Editing a nanobody against an Actinomadura acyl carrier protein

The nanobody covered an acidic surface on an acyl carrier protein from Actinomadura: one helix, the loop and short helical turn that follow it, and the edge of another helix. All structures and binding effects here were model predictions, not experimental findings.

Target sequence: MQRSMDASQRAQVREIVAEILELDPEEILPASHFREDHGADSMSLIDILGSLEKEFDVSIDETELARMVSLDGVLAVLADAEAA

Starting nanobody: QVQLVESGGGLVQAGGSLRLACIASGRTSDTRAMAWFRQAPGKEREFVAAIRVLLGRTYYGESVKGRFTISRDNAKNTVYLQMNRLKPEDTAVYFCAALLSYRYPPDDPNGYDFWGQGTQVTVSS

Predicted complex (target, then binder):
Amino acid sequence: MQRSMDASQRAQVREIVAEILELDPEEILPASHFREDHGADSMSLIDILGSLEKEFDVSIDETELARMVSLDGVLAVLADAEAA
Amino acid sequence: QVQLVESGGGLVQAGGSLRLACIASGRTSDTRAMAWFRQAPGKEREFVAAIRVLLGRTYYGESVKGRFTISRDNAKNTVYLQMNRLKPEDTAVYFCAALLSYRYPPDDPNGYDFWGQGTQVTVSS
């Protein structure tokens, strides 16, 4: 089943990423790069994956970390994710 | 824009327990963390515990780890501090505070924009 993300859910994703990266949500532009623009490390990206699995009850393969480099990438991964 | 009201303070014997509550009202949607700080007479304000609102991560000062537990009831915008095995050194005014920015560490009082009036906790020997 295709996941449909409404504006509230996208805002929730942005807030989760912001909390983990220790940034305010408005600092995160959809295409800004977590590593290059915000100094994220590998542990932060793993934390984002795990937190999203828990909050959205989905399973995300760790190979998806390569796509989870921006907010747009994270949202795309979530849209494709299977229920846990 | 956020109002914080503490309750639950009082006098308790050493070794006892007390549960503090902090009710947040007003424009609470931007609150990113809530915390407890305490201040004994003649001392600087000390970090006690904090909880991140969204993911529920918790942080504790070294002097209270293992004895105090912070928790939050999301539906009621209420934060609790369960204080066990109380010592006379825990005697202080306990303040609830709200943090609006993820860029401040949870234990930095300078990052907290809103503060309650405080509730007295007195632990007698």

Numbering is sequential along each chain, without an antibody scheme. Edited residues belong to the nanobody, and their contact partners to the target. Each variant was built on the parent sequence, the best design up to that point.

The first edit was V53F, at a CDR2 valine with no steady target contact. It was predicted to be neutral for binding, and the parent sequence stayed. The phenylalanine found no steady partner either, which probably explained why its bulk mattered little.

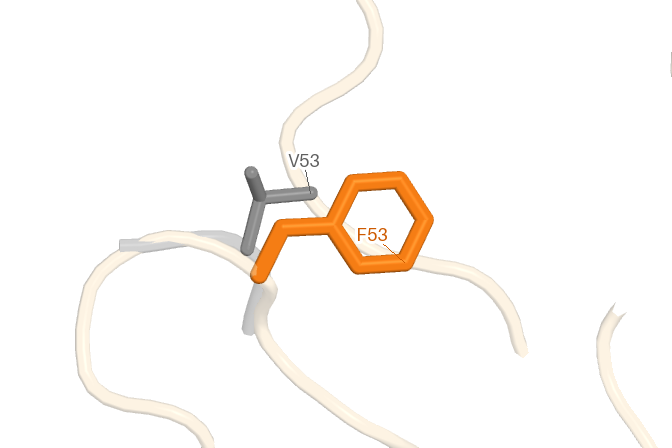
V53F, with no target residue near enough to draw; close-ups show old side chains in gray, new ones in orange and target residues in blue. These views use one predicted model apiece and draw its polar contacts as dashes; the discussion ignores those that don't recur across predictions.

S101T and Y102R came together in CDR3. S101 hydrogen-bonded to D24, while Y102 hydrogen-bonded to E15 and D24 and packed against A18, E19, E22, L23 and P25. Under these edits the modelled interface became weaker, and neither was kept. T101 retained its bond and R102 formed salt bridges with E15 and E19. Losses elsewhere may have outweighed this, including the packing of binder L55 on target S51 and the bridge from binder R57 to target D47.

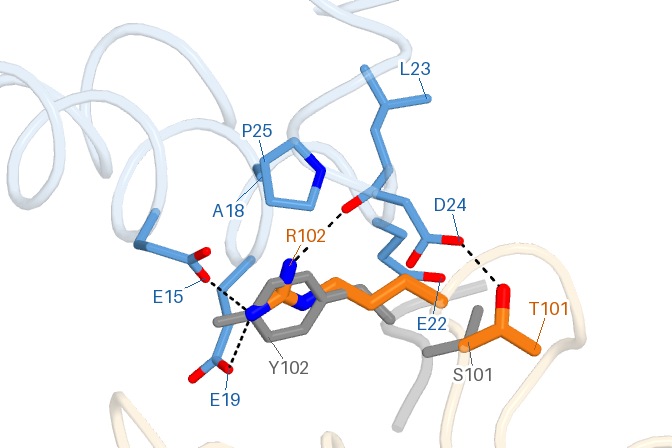
S101T and Y102R beside target E15, E19 and D24.

The next variant combined Y102F, removing the hydroxyl from the tyrosine that bonded to E15, with R103N, replacing an arginine that packed on L23 and bridged to E27. Judged against the parent sequence, its predicted hold was far looser. No reliable pose emerged. Both edits removed partners for target carboxylates, but neither could be blamed alone.

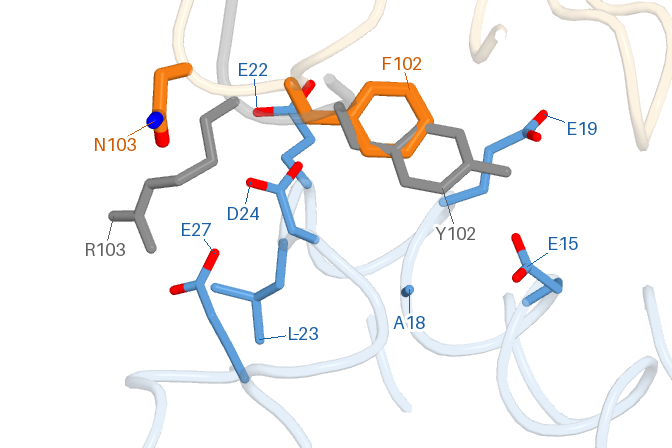
Y102F and R103N near target E15, L23 and E27.

L54V was then paired with Y102R. The CDR2 leucine packed on E15 and I16, and the tyrosine lay across the stretch from E15 to P25. The pair was predicted to be favorable for binding, and this variant became the parent sequence. V54 kept the leucine's contacts and added packing and a backbone hydrogen bond with E19. R102 bridged to E15 and E19 and hydrogen-bonded to the L23 backbone. A positive charge plausibly suited these glutamates, but Y102R had also appeared in a weaker variant, so the credit could not be assigned to it alone.

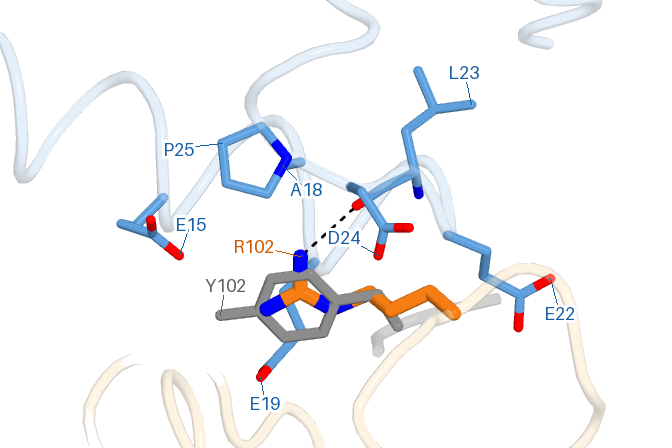
Y102R among target E15, A18, E19, E22 and L23.

L55Y replaced a CDR2 leucine that packed on I16, E19, I20 and S51 and made a backbone hydrogen bond to E19. The predicted interface became much weaker, and the edit was dropped. The model could not place the variant with confidence, suggesting that the ring did not fit this small, partly hydrophobic patch.

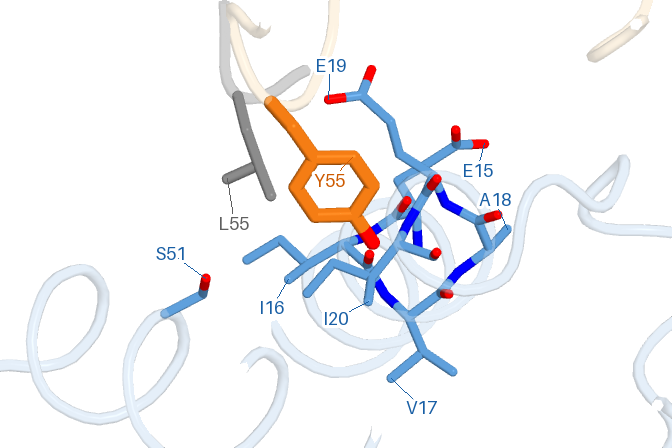
L55Y overlaid on the parent pose, near target I16, I20 and S51.

L55I exchanged the same leucine, with those contacts, for its isomer. Against the parent sequence, the computed hold was far looser. Isoleucine kept I16, E19 and I20 but missed S51. Branching nearer the backbone may have spoiled the fit, though this small contact change hardly explained so large a drop.

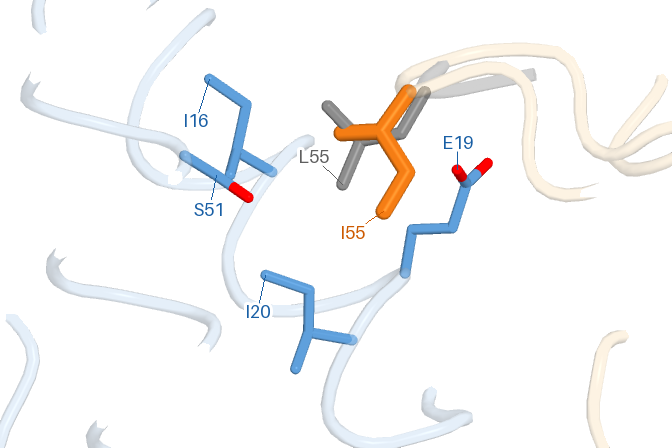
L55I beside target I16, E19, I20 and S51.

G56F and S101P altered a glycine that only grazed E19 and the serine bonded to D24. Together they were predicted to be highly unfavorable for binding. No dependable pose was found. Proline lacks the serine's hydroxyl, and both edits restrict the backbone, so either could have been responsible.

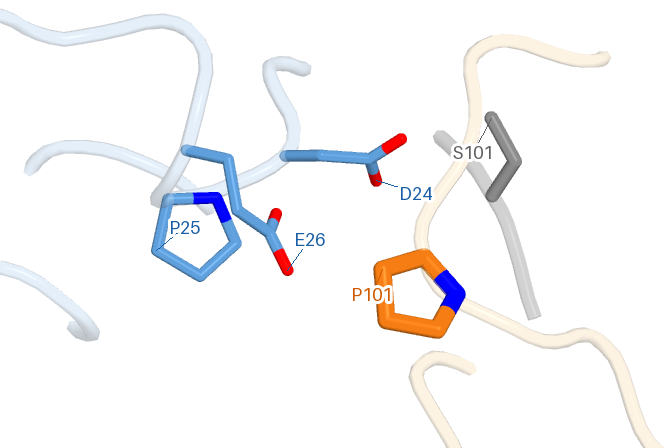
S101P overlaid on the parent pose, near target D24, P25 and E26.

V54Y and G56N changed the valine packed on E15, I16 and E19 and the glycine at the edge of E19. Under this pair the modelled interface became far weaker. The variant had no convincing pose, perhaps because the CDR2 tip could not take one or both larger side chains.

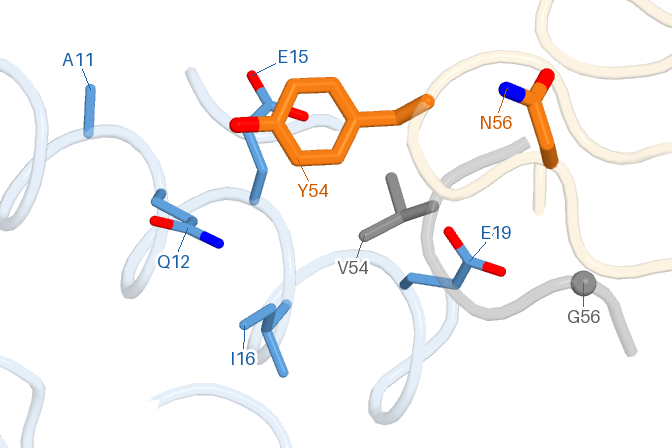
V54Y and G56N near target E15, I16 and E19.

Y59I replaced a CDR2 tyrosine that made only faint contact with E22. Compared with the parent sequence, the expected hold was much looser, and no pose was trustworthy. The lost contact did not explain this; the ring may have supported the nanobody's own loops.

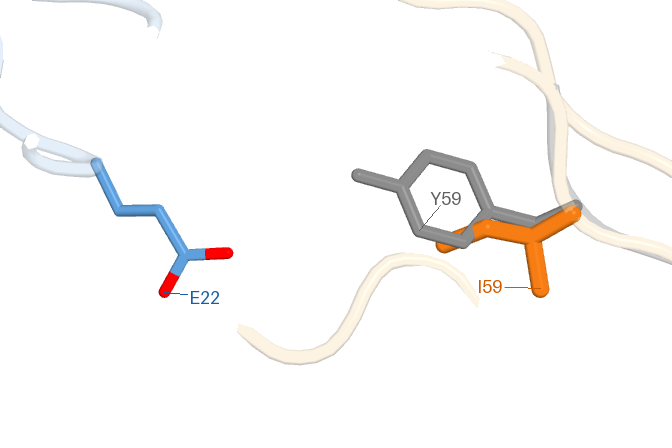
Y59I overlaid on the parent pose, near target E22.

S101N put an amide in place of the hydroxyl at the D24 contact. It was computed to be strongly unfavorable for binding. Asparagine made no steady contact, and binder R32 in CDR1 lost target D24, P25 and E26. The larger side chain probably unsettled this whole edge of the interface.

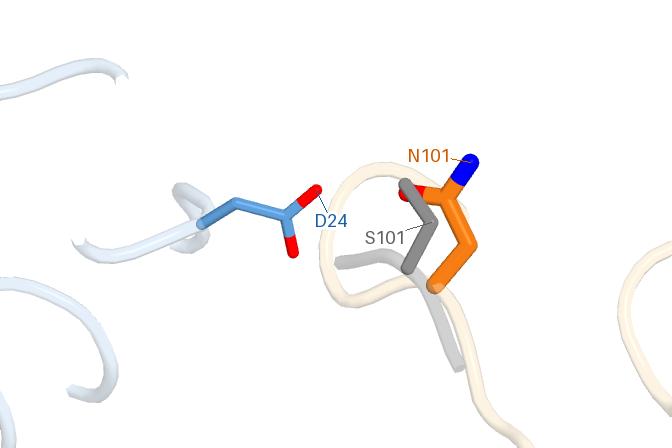
S101N beside target D24.

L55F returned to the leucine lying on I16, E19, I20 and S51. The predicted interface became far weaker, with no reliable pose. Since this ring fared as poorly as tyrosine, aromatic bulk seemed a likelier obstacle than the hydroxyl.

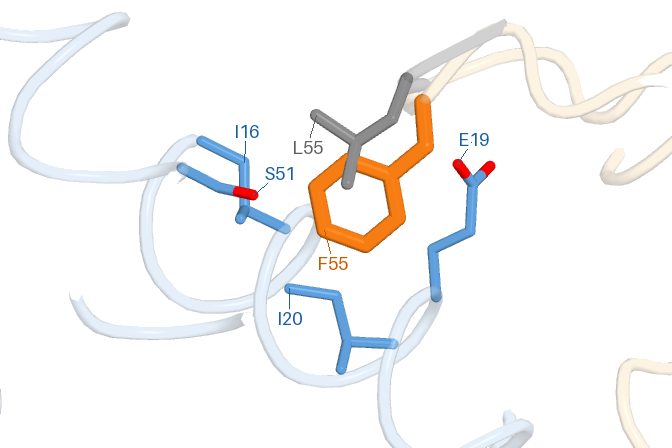
L55F overlaid on the parent pose, near target I16, I20 and S51.

R52K changed a CDR2 arginine that packed on E19 and formed a salt bridge with E22. Judged against the parent sequence, the modelled hold was firmer, and the edit was carried forward. Lysine kept the packing but gave up the bridge. Meanwhile binder L55 gained target E55, and binder R57 bridged to target D47 and hydrogen-bonded to target S51. The slimmer cation may have let CDR2 settle better against that helix.

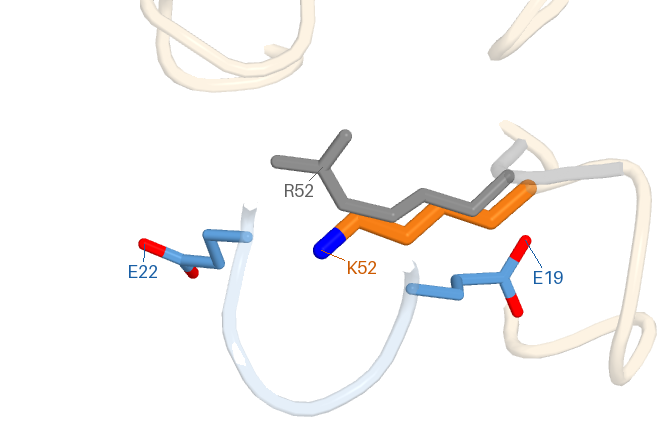
R52K beside target E19 and E22.

S101T was then tried alone, on a serine that by now only brushed D24. It was predicted to be favorable for binding and joined the parent sequence. Threonine restored the hydrogen bond to D24, possibly because its methyl group helped orient the hydroxyl. Its earlier appearance in a weaker variant suggested that the benefit depended on the surrounding residues.

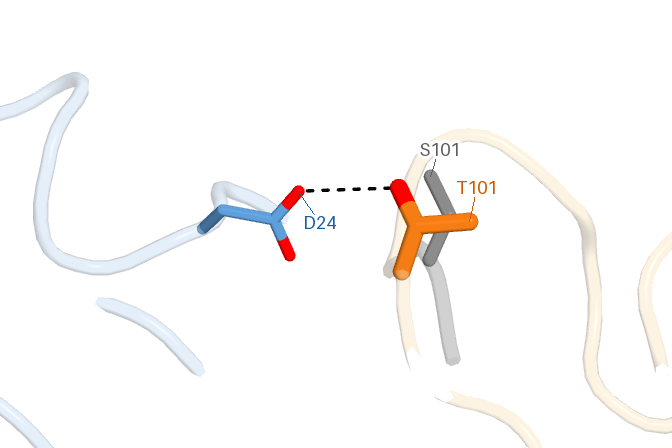
S101T beside target D24.

T101Y replaced that threonine, bonded to D24, with tyrosine. Under this edit the computed interface became much weaker. Tyrosine scarcely reached D24, and salt bridges were lost from binder R32 to target D24 and from binder R102 to target E19. Its hydroxyl probably sat too far from the backbone to substitute.

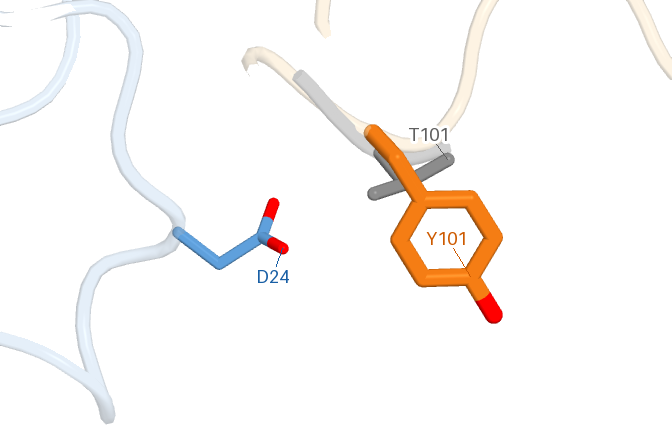
T101Y beside target D24.

L55V shortened the leucine, which now packed on I16, I20 and S51 and kept its backbone bond to E19. Relative to the parent sequence, the predicted hold was far looser, and the pose was uncertain. Valine is short and branches like isoleucine, so the patch appeared to need leucine's particular shape.

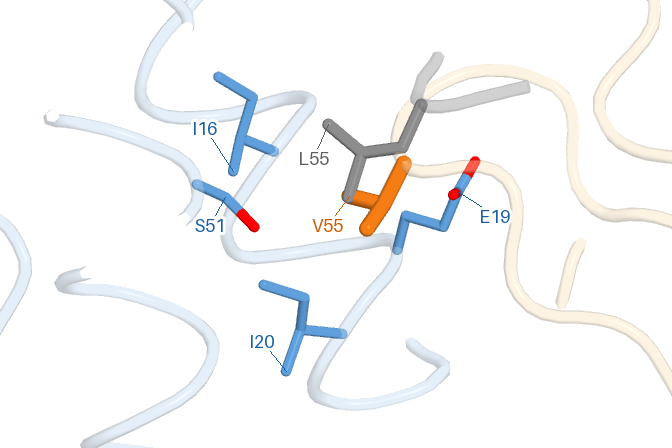
L55V overlaid on the parent pose, near target I16, I20 and S51.

K52Y and V53T changed the lysine packed on E19 and the valine whose backbone now hydrogen-bonded to it. The pair was predicted to be very unfavorable for binding. Y52 kept the packing and hydrogen-bonded to E22, but T53 lost the backbone bond, and binder R102 left target A18. The missing charge or the missing bond could have accounted for the drop.

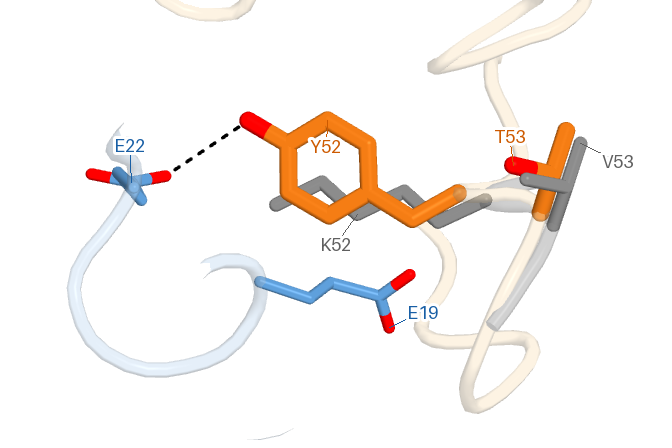
K52Y and V53T beside target E19 and E22.

R102K replaced an arginine that packed on A18, E19, E22 and L23, bridged to E19 and hydrogen-bonded to L23 and D24. The modelled interface became far weaker. Lysine kept only a glancing contact with D24, and binder R32 and T101 lost that target residue too. Charge alone seemed insufficient; arginine's broad guanidinium group can pack and donate several hydrogen bonds at once.

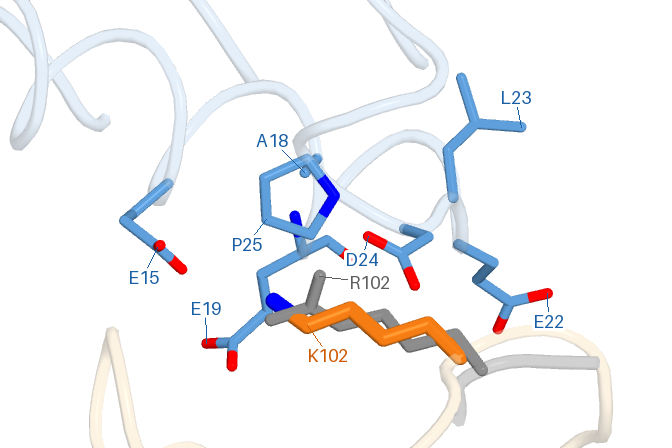
R102K beside target A18, E19, E22, L23 and D24.

V54L and G56Q altered the valine on E15, I16 and E19 and the glycine that skimmed E19. Against the parent sequence, the expected hold was much looser, with no credible pose. Leucine had been tolerated at position 54 in the starting design, so suspicion fell on losing the glycine, although that change was never tested alone.

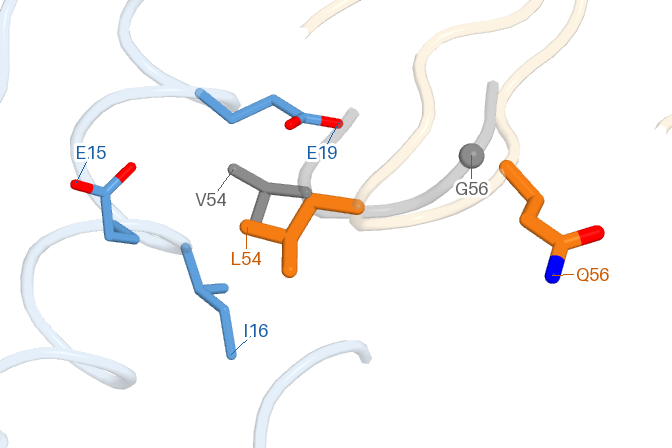
V54L and G56Q near target E15, I16 and E19.

The best design carried R52K, L54V, S101T and Y102R. It was predicted to bind far better than the start, with a confidently modelled interface.

Final nanobody: QVQLVESGGGLVQAGGSLRLACIASGRTSDTRAMAWFRQAPGKEREFVAAIKVVLGRTYYGESVKGRFTISRDNAKNTVYLQMNRLKPEDTAVYFCAALLTRRYPPDDPNGYDFWGQGTQVTVSS

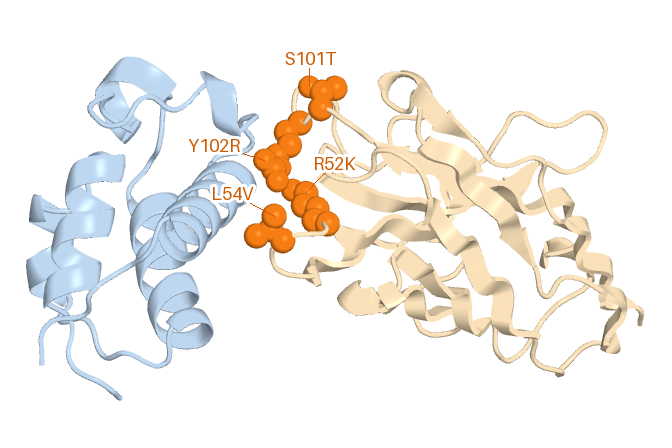
The final complex, with the target pale blue, the nanobody pale orange and the changed side chains as orange spheres.

The predictions favored a binder that gripped target E19 through the backbone of positions 53 to 55, with compact aliphatic side chains against the helix: valine at 54 and specifically leucine at 55, on target I16, I20 and S51. The acidic surroundings suited lysine at binder position 52, arginine at 102 and a small hydroxyl side chain at 101, preferably threonine, for target D24. Binder R32 and R57, never edited, bridged to target D24 and E26 and to target D47, respectively. The predictions argued against rings or beta-branched residues at 55, asparagine or tyrosine at 101, lysine at 102 and isoleucine at 59. More tentatively, they favored leaving the glycine at 56 in place.